The target was an NBR1-Ig-like domain-containing protein.

Target sequence: MRASNPPAAPPRHRGDAATFIADITLPDCTRVGTGKTVTKVWRLKNSGKVPWEGYSLRRIDVPQRADQCQTISDVPIDDTRPGKMVDIRTDITTPRKPGLCYVRFKMVDASGKVAFPGSRPVNFQIIVQ

Starting nanobody, numbered sequentially along the chain: QVQLVESVGGLVQPGDSLRLSCAASGPFYSLYDIAWFRQVPGKEREFVSHIDMAGDADYADSVEGRFTISRDSAKRTVYLQMNTLAPEDTAAYYCAAIKNKLANIADPADYDSWGQGTLVTVSS

The two are predicted to dock like this:
Amino acid sequence: MRASNPPAAPPRHRGDAATFIADITLPDCTRVGTGKTVTKVWRLKNSGKVPWEGYSLRRIDVPQRADQCQTISDVPIDDTRPGKMVDIRTDITTPRKPGLCYVRFKMVDASGKVAFPGSRPVNFQIIVQ
Amino acid sequence: QVQLVESVGGLVQPGDSLRLSCAASGPFYSLYDIAWFRQVPGKEREFVSHIDMAGDADYADSVEGRFTISRDSAKRTVYLQMNTLAPEDTAAYYCAAIKNKLANIADPADYDSWGQGTLVTVSS
Repeated sequence: MRASNPPAAPPRHRGDAATFIADITLPDCTRVGTGKTVTKVWRLKNSGKVPWEGYSLRRIDVPQRADQCQTISDVPIDDTRPGKMVDIRTDITTPRKPGLCYVRFKMVDASGKVAFPGSRPVNFQIIVQ
Repeated sequence: QVQLVESVGGLVQPGDSLRLSCAASGPFYSLYDIAWFRQVPGKEREFVSHIDMAGDADYADSVEGRFTISRDSAKRTVYLQMNTLAPEDTAAYYCAAIKNKLANIADPADYDSWGQGTLVTVSS
């Protein structure tokens, strides 16, 4: 395993790091019916040295158009010590119109600032039909 | 396992423009962001640009304002329009694909698949 990345934009807090572990529910390209509410769960690991306290996943695909999947804007992340995993869950409500829902979230700290500006967002990708 | 093929590069003069394309094939293309990196012999691959599925683009400081990345999802192709080329832009250009969430878009080590590369030479 390679140690660290030379990112264009470092983490906001020195020593902070996050590793994506799994889509616990709704793997990418899962098919979901129109007008349904389903629960998305992501598993992350605090792979750095900074405790996560008051962190959230903030939806960046805003404003939420009626033909997109609907979510809350800030999905709370339970307090997570370095080295520990956390499951992050939110409800997704699918639109009436079939199509692809691709929704992105940035991880933000307690002050609402992006924690990992150089990182690919957490997201879900489901097929509404 | 997306597979990537770059267009043929070229030899150009300073100030010229060149457009590279990166054609993607394989399953699950819609899961991937696409980026361009470049490499001068003896140096590590350097981040150039990245585009996600939503069409949001990121650029290295050295190319911002001169290069434009774009994506045609129907053709499964990403383009890099390189304007105002300078000798410092001479390199092998690689497209690369990444799908892991939270991965560092500027780190070549985080990328899942790579094209074979194409040479762009800007005469000095």

All structures and outcomes described here were computational predictions, and none was confirmed by experiment.

## Mutant 1: S30G

The CDR1 substitution S30G performed about as well as the starting design in silico and was not kept. Ser30 had hydrogen-bonded to target Gln125 through both backbone and side chain, whereas glycine only grazed it. These bonds therefore appeared to contribute little.

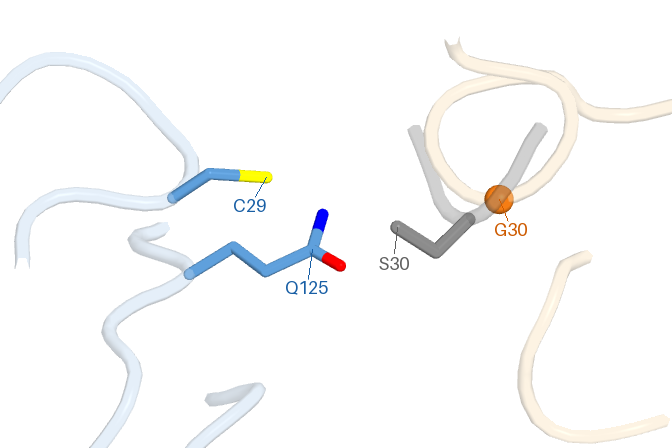
S30G beside target Cys29 and Gln125, with the old side chain in gray, the new one in orange and target residues in blue. Here and below, any dashes link polar atoms that lie close in one sampled model; the text counts only contacts that most of the models share.

## Mutant 2: I105R

With I105R in CDR3, the nanobody was expected to be a stronger binder, and this mutant became the current lead. Ile105 had rested against target Arg120 and shared a main-chain hydrogen bond with Gly118. Arginine preserved both contacts, packed against target Ser119 and added hydrogen bonds to the backbone of Pro117 and Gly118. The gain plausibly came from its long side chain, which could donate hydrogen bonds to the loop's carbonyls as isoleucine could not.

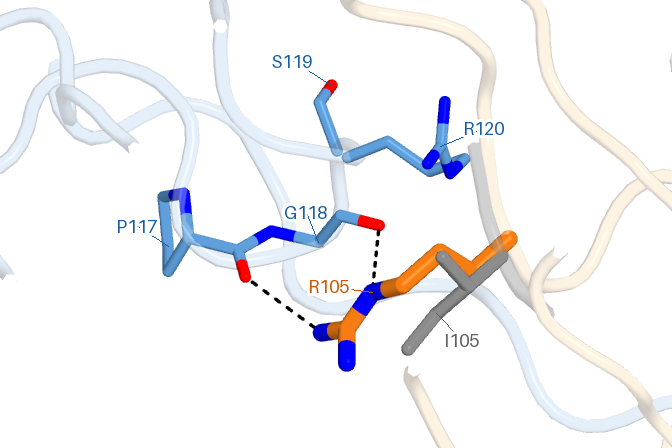
I105R with the target loop from Pro117 to Arg120.

## Mutant 3: R105H

R105H, at the same position, underperformed the current lead in silico by a wide margin. Histidine lost the hydrogen bonds to target Pro117 and Gly118 and made only glancing contact with Gly118 and Arg120. Its shorter, stiffer side chain probably could not engage the loop in the same way, and Arg105 was retained.

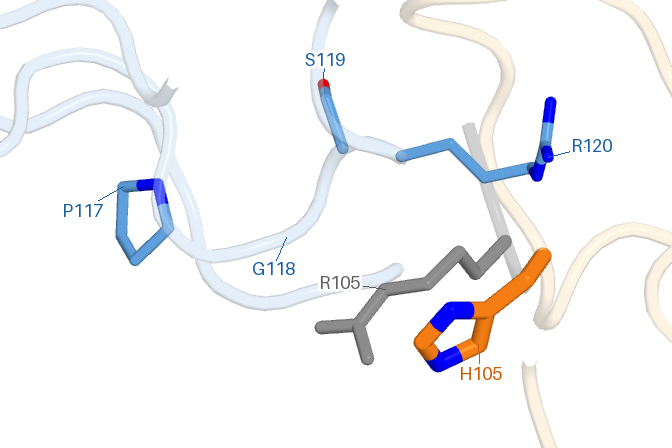
R105H with target Pro117, Gly118, Ser119 and Arg120.

## Mutant 4: A54Y

Predicted binding was essentially unchanged by A54Y in CDR2, which was not carried forward. Alanine had scarcely reached target Arg104, while tyrosine packed against both Arg104 and Tyr102 and hydrogen-bonded to the latter's backbone. The contacts did not explain why this larger footprint brought no benefit.

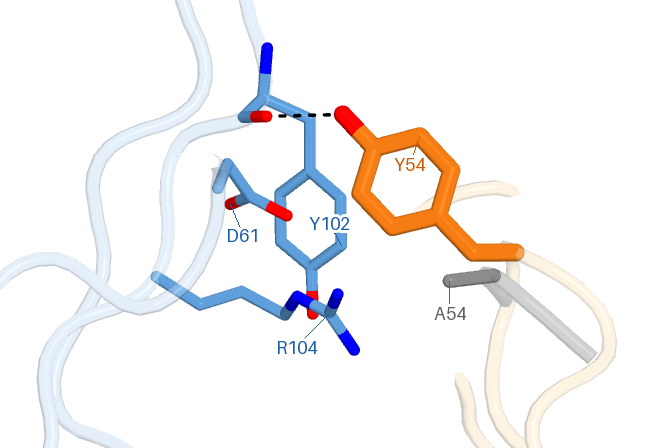
A54Y with target Asp61, Tyr102 and Arg104.

## Mutant 5: S30Q and A103H

The mutant combining S30Q in CDR1 with A103H in CDR3 was expected to be a much weaker binder. It could not be placed reliably on the target, so its contacts were unknown. In the current lead, Ser30 bonded to target Gln125, and Ala103 paired its backbone with that of target Arg120. A bulky histidine may have disturbed that pairing, although the earlier tolerance of glycine at position 30 did not rule out harm from glutamine.

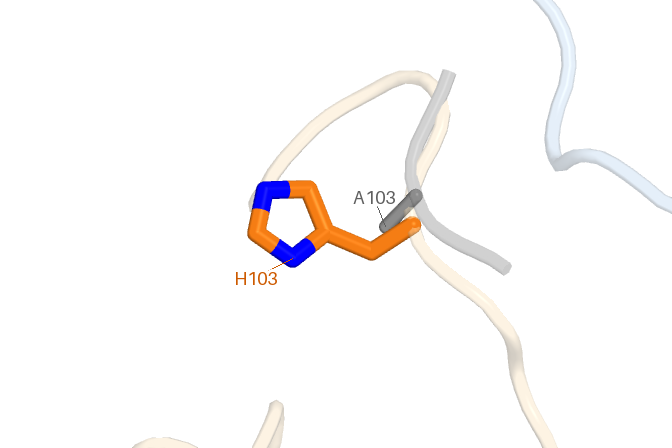
A103H, with no target residue near enough to be drawn.

## Mutant 6: L31G and D52S

Together, L31G in CDR1 and D52S in CDR2 underperformed severely in silico, leaving no dependable model of the complex. Leu31 had lain against target Asp28 and Cys29, and Asp52 had formed a salt bridge with target Arg104. Glycine removed the packing side chain and serine removed the charge, so either loss, or both, could have been responsible.

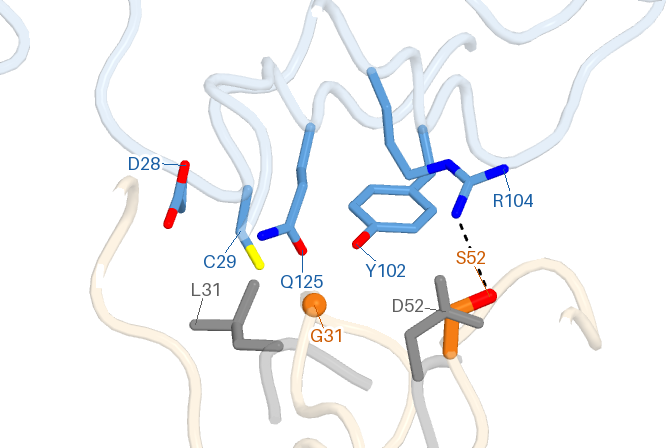
L31G and D52S with target Asp28, Cys29, Tyr102, Arg104 and Gln125.

## Mutant 7: N104R

The CDR3 substitution N104R outperformed the current lead in silico and was carried forward alongside I105R. Binder Asn104 had only brushed target Gly118, and the new arginine made similarly faint contact with Gly118 and Ser119. Elsewhere, the backbone hydrogen bond from binder Ser30 to target Gln125 disappeared, again suggesting that it was dispensable. These small changes offered no clear explanation for the improvement.

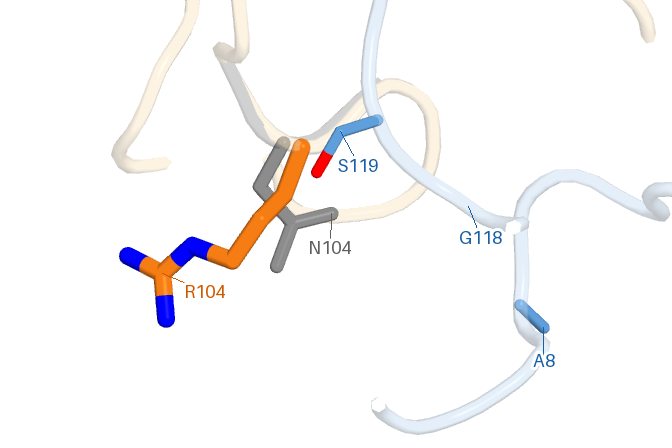
N104R in the binder, with target Ala8, Gly118 and Ser119.

## Mutant 8: A57T

A57T in CDR2 made no appreciable difference to expected binding, and the current lead stood. Neither alanine nor threonine maintained contact with the target, so the added hydroxyl and methyl groups presumably had no partner there.

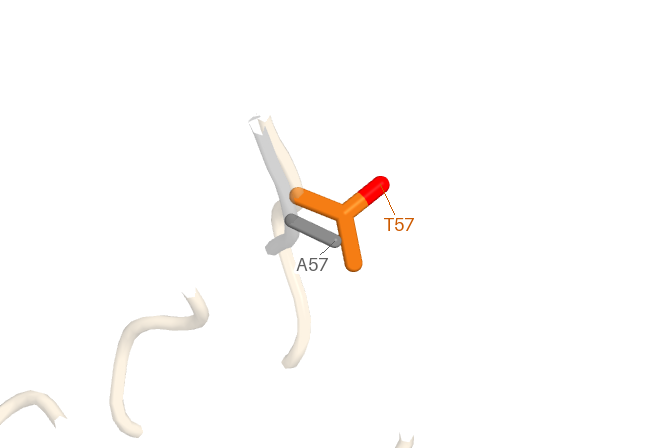
A57T, with no target residue close enough to appear.

## Mutant 9: N100D and L102N

A far weaker binder was expected when N100D and L102N were introduced together in CDR3, and no trustworthy binding arrangement emerged. The backbone of Asn100 had hydrogen-bonded to target Arg120. Leu102 had nestled among target Ala18, Phe20, Leu44 and Val122 while its backbone bonded to Ser119 and Arg120. A polar amide would suit that hydrophobic patch poorly, but its effect could not be separated from that of the new charge at position 100.

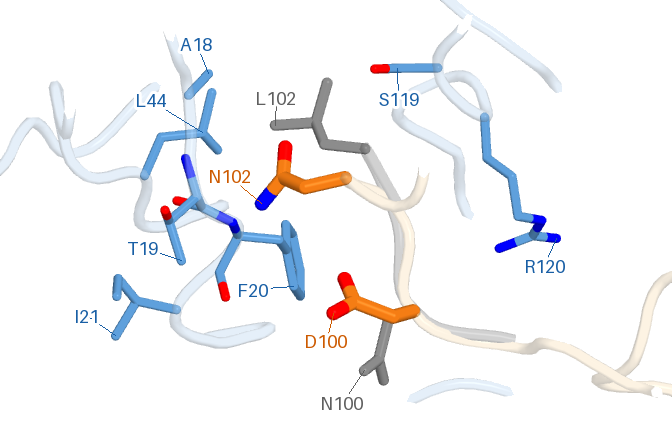
L102N and N100D laid onto the earlier design's pose, with target residues including Ala18, Phe20, Leu44 and Arg120.

## Mutant 10: D33N and L102T

Pairing D33N in CDR1 with L102T in CDR3 also produced a mutant that greatly underperformed in silico, with its position on the target unresolved. Asp33 had packed against target Arg120 and formed a salt bridge that neutral asparagine could not reproduce. Threonine, shorter and more polar than leucine, probably covered the patch around target Phe20 less well. Neither substitution could be blamed individually.

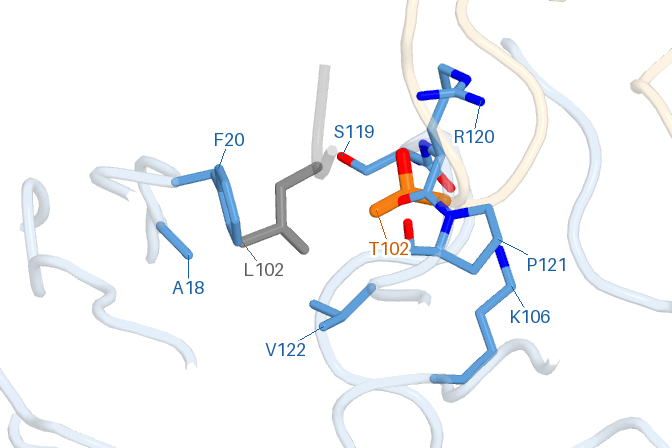
L102T superimposed on the earlier design's pose, with target residues including Ala18, Phe20, Arg120 and Val122.

## Mutant 11: D52S and L102I

The combination of D52S and L102I was expected to be a weaker binder than the current lead. Ser52 lost the salt bridge to target Arg104 and found no lasting replacement. Ile102 kept the backbone hydrogen bonds and much of the hydrophobic packing, but exchanged target Leu44 for Thr19 and Phe116. Binder Arg105 also ceased to lie near target Lys106.

The decline could have reflected the missing charge, the altered branching, or both. Because D52S appeared here without a collapse of the modelled complex, L31G had probably contributed to the larger loss in mutant 6.

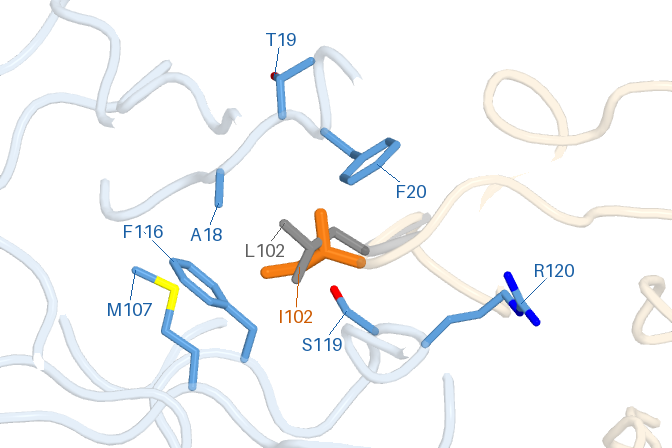
L102I with target residues including Ala18, Thr19, Phe20 and Phe116.

## Mutant 12: L31I

In silico, L31I was on a par with the current lead, and leucine was kept. Isoleucine still packed against target Asp28 but no longer against Cys29. This CDR1 site thus seemed to accept another aliphatic shape of the same size.

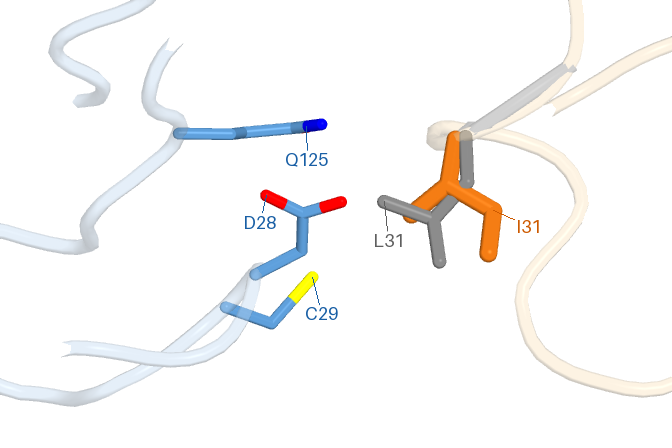
L31I with target Asp28, Cys29 and Gln125.

## Mutant 13: D33R

The charge reversal D33R underperformed drastically in silico, and the complex could no longer be modelled with confidence. Where aspartate had formed a salt bridge with target Arg120, arginine would have brought a bulky positive group up to another. As a single substitution, it showed that position 33 was sensitive in its own right, probably through both charge and size.

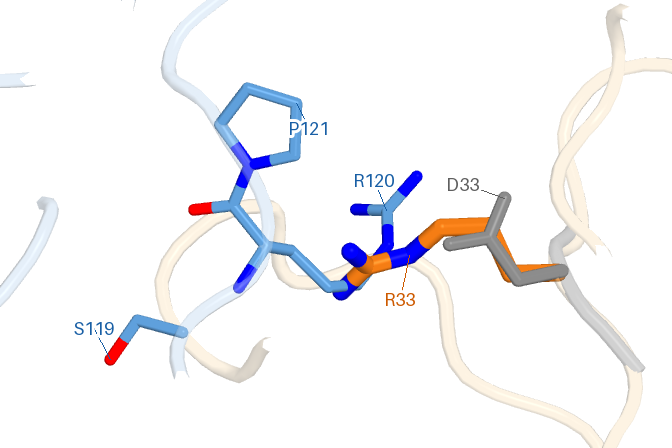
D33R laid onto the earlier design's pose, with target Ser119, Arg120 and Pro121.

## Mutant 14: I98D

I98D in CDR3 yielded what was expected to be a weaker binder. Isoleucine had packed against target Arg120, and aspartate replaced this contact with a salt bridge and a backbone hydrogen bond. Meanwhile, binder Arg105 lost its packing against target Ser119 and its proximity to Lys106. The new ion pair may not have repaid the lost nonpolar contact and the cost of stripping water from a carboxylate, especially as binder Asp33 already paired with the same arginine.

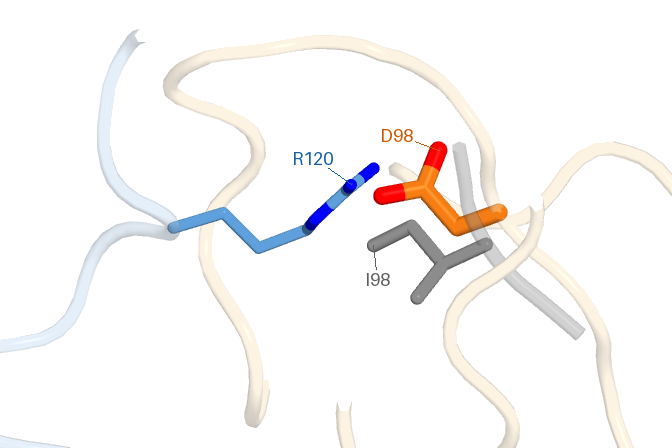
I98D with target Arg120.

## Mutant 15: S30D and D33Y

Carrying both S30D and D33Y in CDR1, this mutant heavily underperformed the current lead in silico and had no reliable placement. Ser30 had by then been making only marginal contact with target Gln125, whereas Asp33 still held its salt bridge to target Arg120. Replacing that small acid with an aromatic ring was the likelier cause, in line with the other mutants at position 33, though S30D may have contributed.

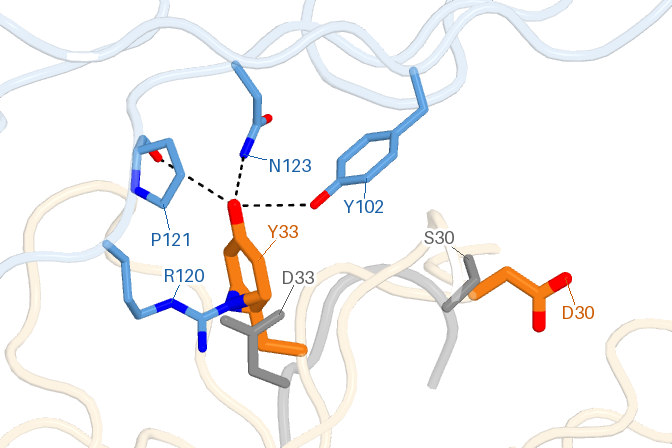
D33Y and S30D with target Tyr102, Arg120, Pro121 and Asn123.

## Mutant 16: M53I and D110E

M53I in CDR2 and D110E in CDR3 together outperformed the current lead in silico, and both were adopted. Met53 had touched target Tyr102 and Gln125, while isoleucine packed against Tyr102 alone. Neither acid at position 110 made persistent contact with the target. The less flexible isoleucine may have settled more readily against the aromatic ring, but the contacts did not establish this, and an indirect effect of Glu110 remained possible.

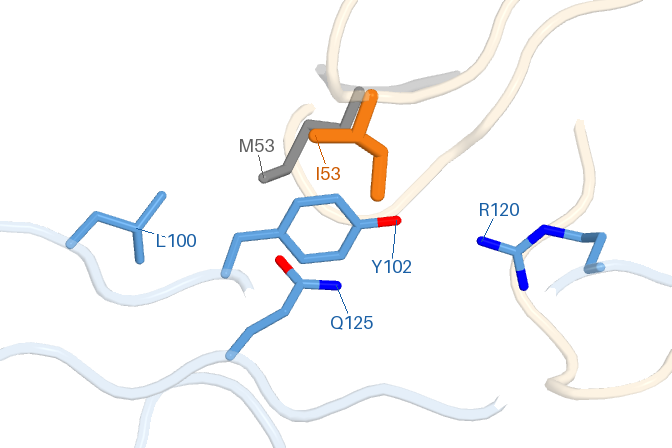
M53I with target Leu100, Tyr102, Arg120 and Gln125.

## Mutant 17: K101L

After the CDR3 substitution K101L, the nanobody was expected to be a far weaker binder, and no convincing complex was obtained. Lys101 had packed against target Phe20 and Asn123, hydrogen-bonded to the Asn123 backbone and formed salt bridges with Asp23 and Asp28. Leucine offered hydrocarbon surface but no charged tip. The lysine's polar interactions therefore appeared to outweigh any repulsion from nearby target Lys40, and it was retained.

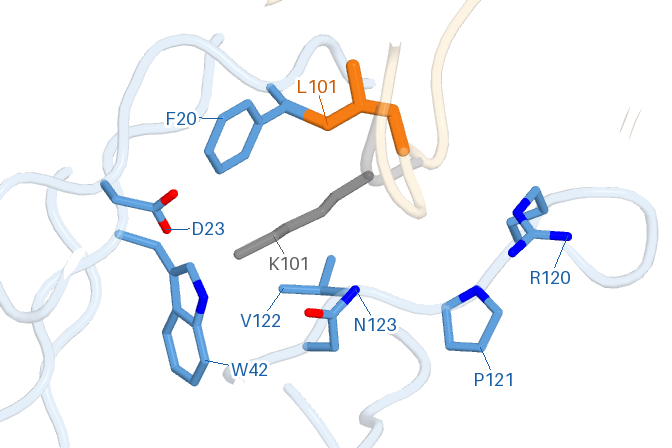
K101L with target residues including Phe20, Asp23, Trp42 and Asn123.

## The resulting design and the target's preferences

The best design overall was mutant 16, which carried M53I, N104R, I105R and D110E and was expected to be a much stronger binder than the starting nanobody.

Final sequence: QVQLVESVGGLVQPGDSLRLSCAASGPFYSLYDIAWFRQVPGKEREFVSHIDIAGDADYADSVEGRFTISRDSAKRTVYLQMNTLAPEDTAAYYCAAIKNKLARRADPAEYDSWGQGTLVTVSS

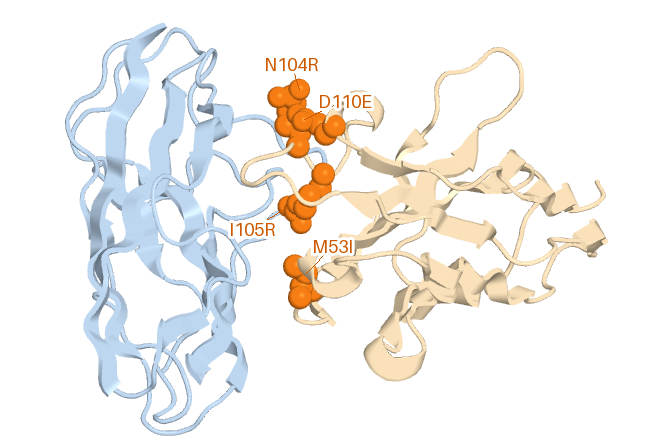
The whole final complex, with the target in pale blue, the binder in pale orange and side chains that differ from the start as orange spheres.

The predictions favored a binder organized around the target loop from Pro117 to Arg120. Target Arg120 was held by the backbone of binder Lys99, Asn100, Leu102 and Ala103, by a small acid at position 33 and by nonpolar packing from Ile98. Arginine was the preferred residue at binder position 105, where it reached the loop's backbone. Nearby, the models favored Lys101 facing target Asp23 and Asp28 and, on evidence from double mutants alone, Leu102 on the hydrophobic patch around target Phe20.

Around this core, the favored design placed Asp52 and Asp56 against target Arg104, an aliphatic residue at position 31 against target Asp28, and Ile53 against target Tyr102. Binder Arg104 and the pair of Ile53 and Glu110 were also preferred, for unclear reasons, while the single substitutions at positions 30, 54 and 57 made little difference. The predictions disfavored reversing the charge at binder position 33, removing it at 101, adding an acid at 98 or placing histidine at 105. Less directly, they argued against polar residues at 102, bulk at 103 and glycine at 31.